Interviewer: One tyrosine stands out on this target, with three binder side chains gathered against it. The target is a LuxR family transcriptional regulator from Streptomyces, and the design is a 94-residue minibinder.

The target sequence is MSETETPYAAPARAPGGPHWKPALGRVGRLTPREQETFLLLAEGLSNESMAQRLHVTERTVRAHVAAVMEKLELSSRLAVCLASYAFATEGIPRPV

The starting binder is SEERERKIRRLAKFLYRAIRLVFEDGKEPIREAIREISDFLRYVFRRNGYSGAETAELRRAKASLLAEIPASAIEFHEKLFAAEEEILRRKAEQ

Co-folded model of the target and the binder:
Amino acid sequence: MSETETPYAAPARAPGGPHWKPALGRVGRLTPREQETFLLLAEGLSNESMAQRLHVTERTVRAHVAAVMEKLELSSRLAVCLASYAFATEGIPRPV
Amino acid sequence: SEERERKIRRLAKFLYRAIRLVFEDGKEPIREAIREISDFLRYVFRRNGYSGAETAELRRAKASLLAEIPASAIEFHEKLFAAEEEILRRKAEQ
């Protein structure tokens, strides 16, 4: 069943899947500390909450998030959060 | 199943938090956030095999939340949780 029409532009099936999906193949580019930050994004935490969890400053978290976004080639905080969630909970997309 | 219900609740909580951060930051165009959320949900639903009824209910709740995008993040949270509860309630009654 295709999606029903909405007041926004109707979402269509995206060619090749979500634009953040290729970023999952780039997680290996992250340093261990950047990967810790990346995985915390799956919890939807603010920079302040992540800083508390990681025992670092908010400035450090901002730098790690920026590095993660650059290395994963994502320009949106939301896209990185979505990629992290998929990485952590969906078991990495399987070939069909 | 109970595992699927837990996944839906976790997804709803995650989306509420992530959406709230985007709107509080104000750095991302609303149209892009809507598209990202829609693409993500389509991906998750396909991968997890949610029923047509479960998918339709969550899609309607998502559309209602997105139509109220100028509204506060608290309203997004309440609407998303309500959609999750309705999905779980309907499944429990089957």

How do they meet?

Designer: Binder helices 1 and 2 cover a hydrophobic patch formed by that tyrosine, Tyr85, and the target's Trp20, Leu78, Cys81 and Leu82. Every structure and outcome here is computed rather than measured. Each round compares one binder edit with the reference, the best design so far.

Interviewer: Take leucine 21 to glutamine. In helix 1, the leucine rests against target Gly44, Leu45 and Ser46. Does the variant bind more tightly?

Designer: No, predicted binding is essentially unchanged, so the reference stays. The pose shifts, and glutamine keeps only the Ser46 contact. A new salt bridge between binder Arg47 and target Glu90 may offset the loss.

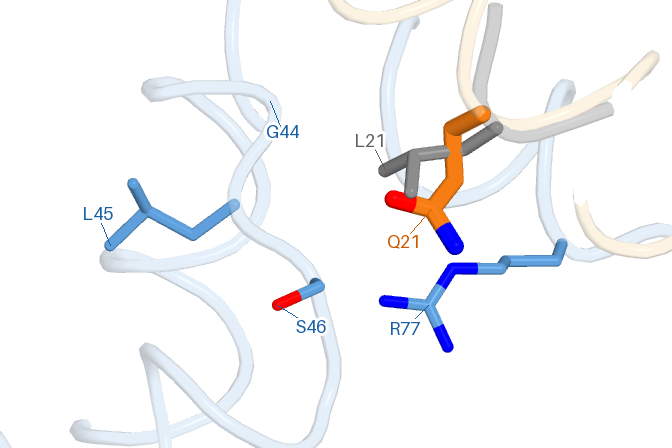
Leucine 21 to glutamine, with the old side chain gray, the new one orange, and target Gly44, Leu45, Ser46 and Arg77 blue. Here and below, any dashes link polar atoms that lie close in one sampled model; a bond that most other predictions lack is treated as absent in the text.

Interviewer: Aspartate 39 to serine changes a helix 2 residue that grazes target Ala14 and Pro18. Is affinity likely to rise or fall?

Designer: Likely neither, so aspartate stays. In a shifted pose, serine settles against target Pro18 while binder Tyr43 leaves it, perhaps an even trade.

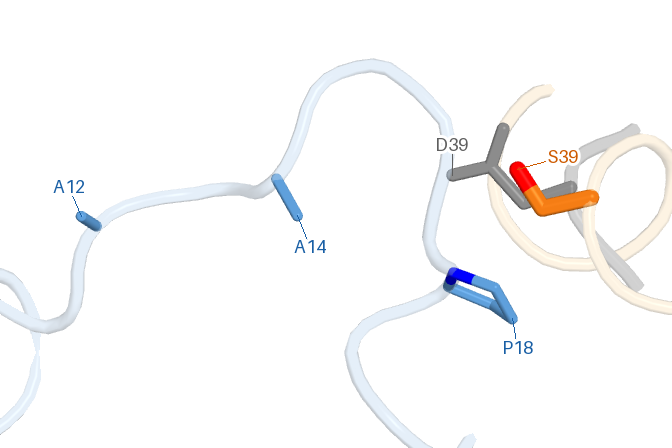
Aspartate 39 to serine, beside target Ala12, Ala14 and Pro18.

Interviewer: What is the impact of phenylalanine 14 to lysine? The ring sits in helix 1, against target Ala42, Cys81, Leu82 and Tyr85.

Designer: Predicted binding strength drops sharply, and phenylalanine stays. No reliable pose emerges, so the new contacts are unknown. Presumably this hydrophobic pocket suits a broad ring and makes burying a charge costly.

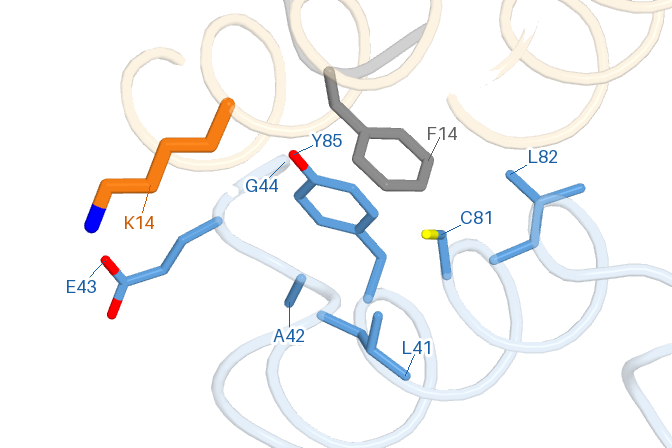
Phenylalanine 14 to lysine, among target Ala42, Cys81, Leu82 and Tyr85.

Interviewer: Does arginine 42 to lysine tighten binding? This helix 2 arginine only brushes target Arg13 and Ala14.

Designer: No, modelled binding is about the same, and the reference stands. The pose moves and lysine finds no lasting contact, suggesting that the arginine's light touch adds little.

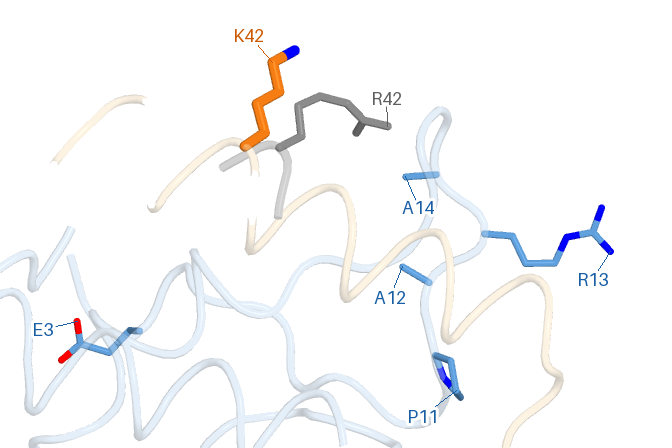
Arginine 42 to lysine, near target Ala12, Arg13 and Ala14.

Interviewer: Leucine 66 to tyrosine is in helix 3, where the leucine has no stable target contact. Would you expect a gain or a loss?

Designer: Affinity is expected to hold, so leucine remains. Tyrosine makes no stable contact either. As the pose shifts, binder Asp39 and Arg47 gain contacts while binder Leu21 loses some, changes that may cancel.

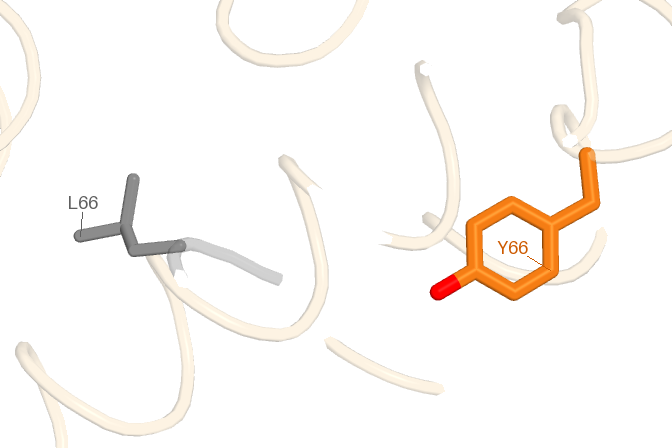
Leucine 66 to tyrosine, with the old binder laid onto the new pose and no target residue close enough to draw.

Interviewer: What does alanine 18 to leucine do? From helix 1, the alanine just reaches target Gly44, Leu78 and Cys81.

Designer: Predicted binding strength increases greatly, and this becomes the reference. Leucine nestles against target Leu78, Cys81 and Leu82, probably filling hydrophobic space that a methyl group leaves empty. The pose adjusts, with binder Arg47 forming a salt bridge to target Glu90, while binder Leu21 and Val22 release target Gly44 and Leu78, respectively.

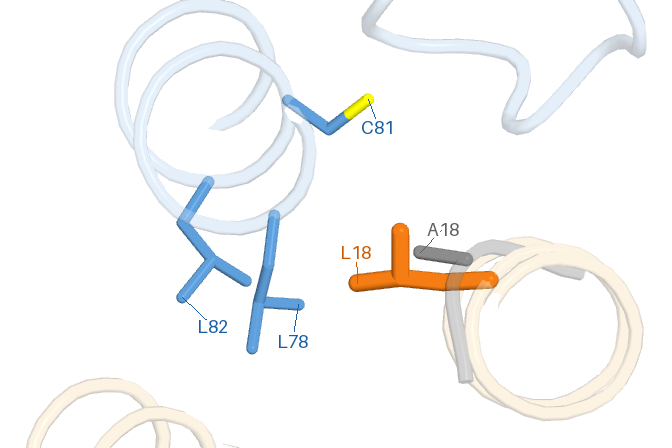
Alanine 18 to leucine, with target Leu78, Cys81 and Leu82.

Interviewer: Consider arginine 46 to isoleucine, at a helix 2 position with no persistent target contact. Is binding tighter than in the new reference?

Designer: No, it is predicted to be weaker, so arginine stays. Isoleucine also lacks a persistent contact, and binder Arg47 loses its packing against target Glu90. The effect may pass through that neighbour, though the contacts don't settle it.

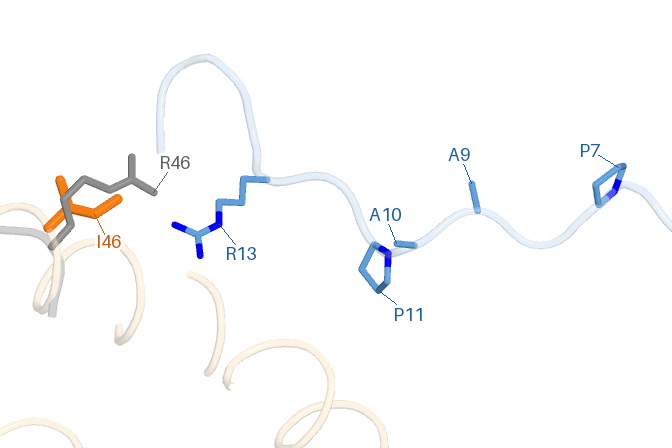
Arginine 46 to isoleucine, near target Pro7, Pro11 and Arg13.

Interviewer: How would you assess arginine 10 to glutamine? In the reference, this helix 1 arginine skims target Tyr85, Ala88 and Thr89.

Designer: It is expected to lose affinity, so it is set aside. Glutamine skims only Tyr85 in a shifted pose, although binder Val22 regains target Leu78. Arginine's reach or charge may help at this rim.

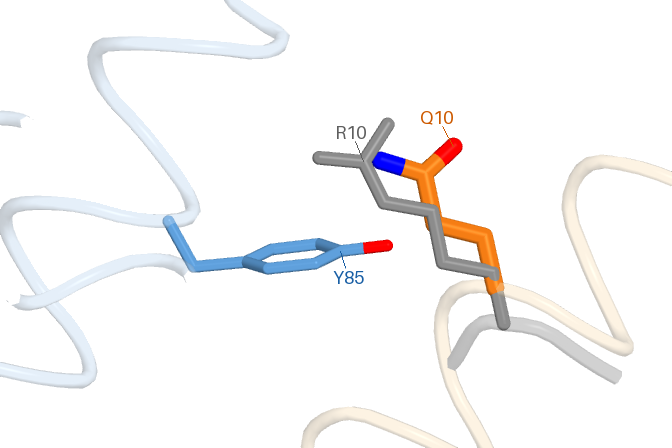
Arginine 10 to glutamine beside target Tyr85, with the old binder laid onto the new pose.

Interviewer: What is the effect of lysine 91 to arginine? The lysine, in helix 4, doesn't steadily engage the target.

Designer: Computed binding strength is essentially unaffected, and lysine is retained. Arginine doesn't engage either. The pose shifts, and target Glu90 exchanges a hydrogen bond with binder Tyr43 for bonds with binder Arg47 and Asn48, apparently without net benefit.

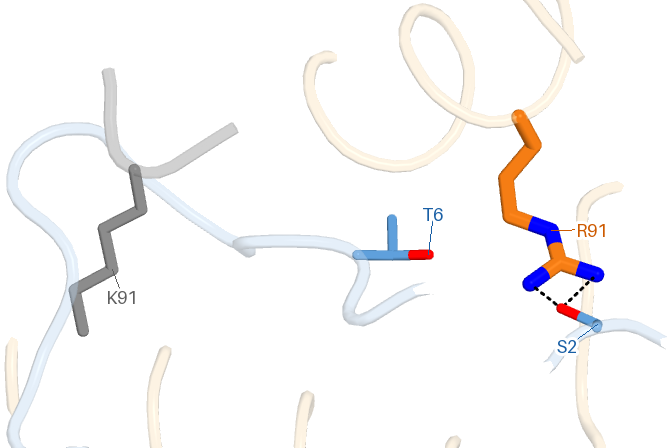
Lysine 91 to arginine near target Ser2 and Thr6, with the old binder overlaid on the new pose.

Interviewer: Now leucine 11 to isoleucine. This helix 1 leucine lies against target Tyr85 and hydrogen bonds to it through its own backbone. Does the isomer bind more tightly?

Designer: No, predicted binding is far weaker, and leucine stays. Isoleucine still touches Tyr85, but the hydrogen bond is gone. Binder Phe14 loses target Gly44, and binder Tyr43 and Arg47 lose their polar links to target Glu90. Isoleucine branches closer to the backbone, which may disturb how the helix seats.

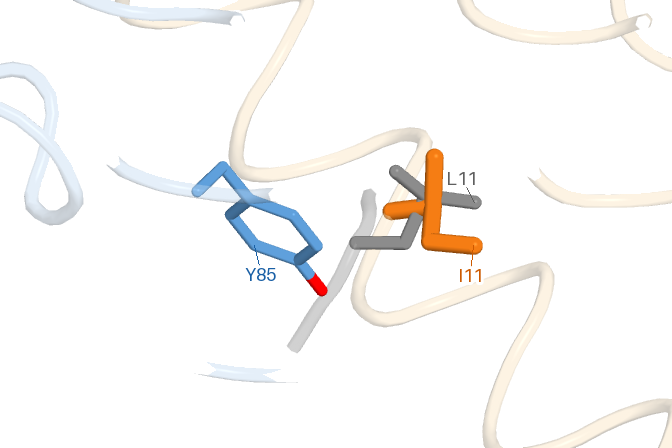
Leucine 11 to isoleucine, beside target Tyr85.

Interviewer: Is leucine 21 to arginine likely to gain or lose affinity? The leucine now contacts target Ser46 and Arg77.

Designer: The prediction is a loss, so the reference holds. Arginine hydrogen bonds to the backbone of target Gly44 and Leu45, but brings its positive charge close to target Arg77. Binder Tyr43 also loses its bond to target Glu90. Repulsion plausibly outweighs the new bonds, which fits neutral glutamine being tolerated earlier.

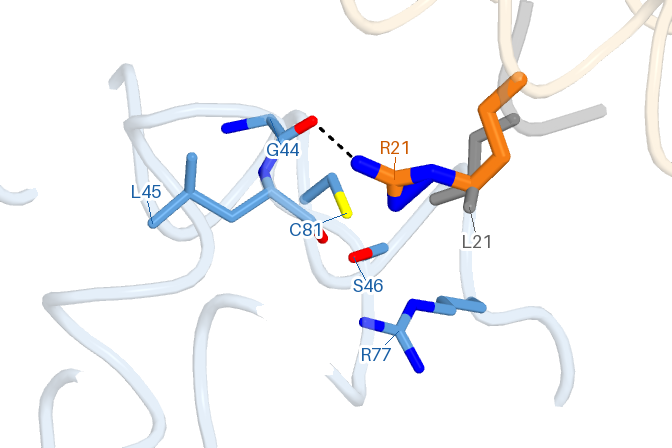
Leucine 21 to arginine, with target Gly44, Leu45, Ser46 and Arg77.

Interviewer: What follows from isoleucine 74 to glutamate? The isoleucine is in helix 4, without a consistent target contact.

Designer: Modelled binding strength increases, making this the reference. Glutamate has no consistent contact either, but the pose shifts and binder Phe14 picks up target Glu43. The benefit seems indirect, and the contacts leave its cause unclear.

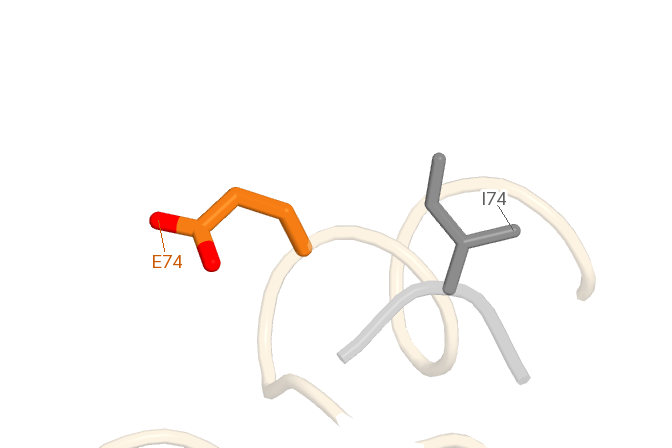
Isoleucine 74 to glutamate, with the old binder overlaid on the new pose and no target residue near enough to show.

Interviewer: Isoleucine 37 to tyrosine alters a helix 2 residue that leans on target Leu78. Is that variant tighter?

Designer: No, computed binding is much weaker, so isoleucine remains. Tyrosine still leans on Leu78, so the contacts don't explain the drop. Its larger, more polar side chain may fit poorly there.

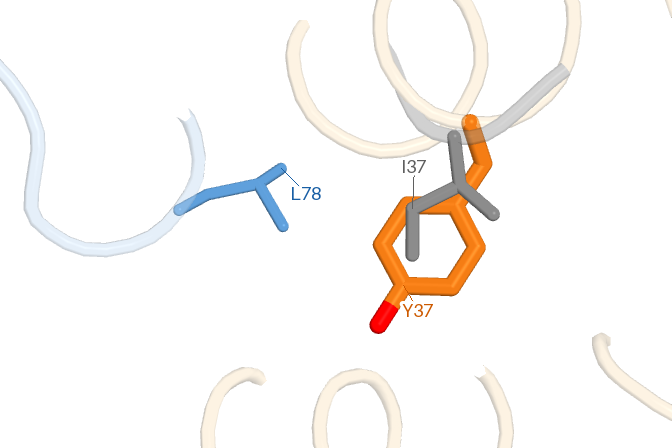
Isoleucine 37 to tyrosine, beside target Leu78.

Interviewer: And glutamate 28 to threonine? The glutamate lies in the loop between helices 1 and 2, against target Leu78. Gain or loss?

Designer: A gain in affinity is predicted, and the edit joins the reference. Threonine touches Leu78 only lightly. Taking a charged group away from that hydrophobic side chain may be what helps.

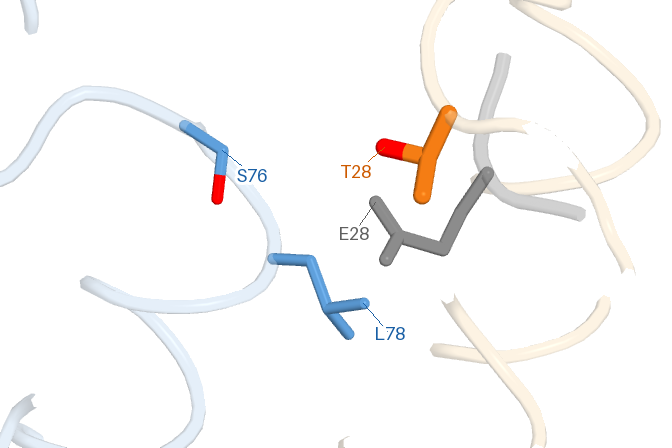
Glutamate 28 to threonine, near target Ser76 and Leu78.

Interviewer: How does glutamate 36 to aspartate affect binding? This helix 2 glutamate hydrogen bonds to target His19 and rests against both it and target Leu78.

Designer: Predicted strength is about the same, so glutamate stays. Aspartate gives up the packing against His19 but keeps the hydrogen bond and the Leu78 contact, which seems to be enough.

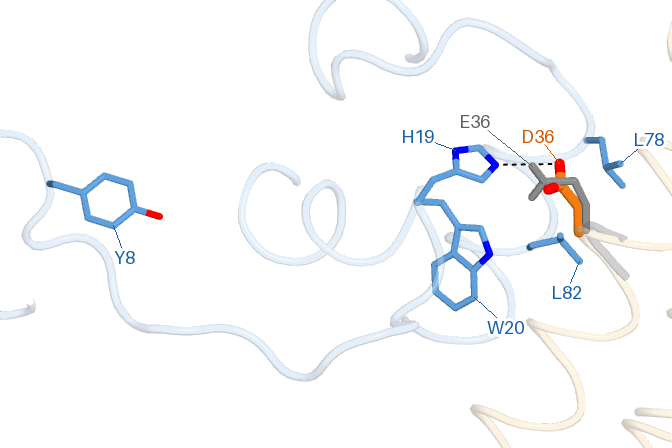
Glutamate 36 to aspartate, with target His19, Trp20 and Leu78.

Interviewer: Does phenylalanine 14 to arginine bind more tightly? The ring now meets target Ala42, Glu43, Gly44, Cys81, Leu82 and Tyr85.

Designer: No, modelled binding is far weaker, and the edit is dropped. Arginine contacts only Tyr85, by packing and a backbone hydrogen bond. In the shifted pose, binder Leu15 replaces Leu11 against that tyrosine, and binder Leu21 leaves target Ser46. As with lysine, a flexible, charged side chain appears unable to replace the ring.

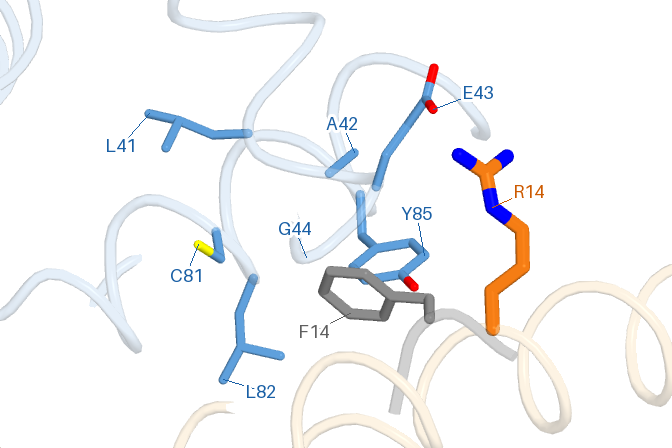
Phenylalanine 14 to arginine, among target Ala42, Glu43, Gly44, Cys81, Leu82 and Tyr85.

Interviewer: Which design comes out best overall?

Designer: The one combining alanine 18 to leucine, isoleucine 74 to glutamate and glutamate 28 to threonine. It is predicted to bind far better than the start, with a confidently modelled interface.

Its sequence is SEERERKIRRLAKFLYRLIRLVFEDGKTPIREAIREISDFLRYVFRRNGYSGAETAELRRAKASLLAEIPASAEEFHEKLFAAEEEILRRKAEQ

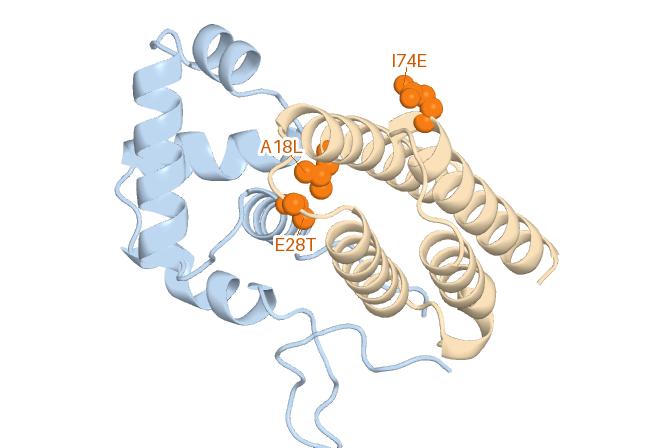
The whole final complex, with the target pale blue, the binder pale orange and the side chains that differ from the start as orange spheres.

Interviewer: So what does this target want from a binder?

Designer: The predictions favor closely fitted hydrophobic side chains over target Leu78, Cys81, Leu82 and Tyr85. On the binder, that means phenylalanine at 14, leucine at 11 and 18, and isoleucine at 37. Binder Phe40 and Tyr43 extend the cover to target Trp20, while binder Arg17 and Arg47 hydrogen bond to the target backbone, though no edit tests those four.

Around that core, they favor a hydrogen bond partner for target His19 at binder position 36, where either acid serves. They also prefer threonine to glutamate at 28, glutamate to isoleucine at 74, and keeping the arginines at 10 and 46, for less certain reasons. They disfavor a positive charge at binder position 14, branching near the backbone at 11, a bulky tyrosine at 37, and an arginine at 21 facing the target's own Arg77.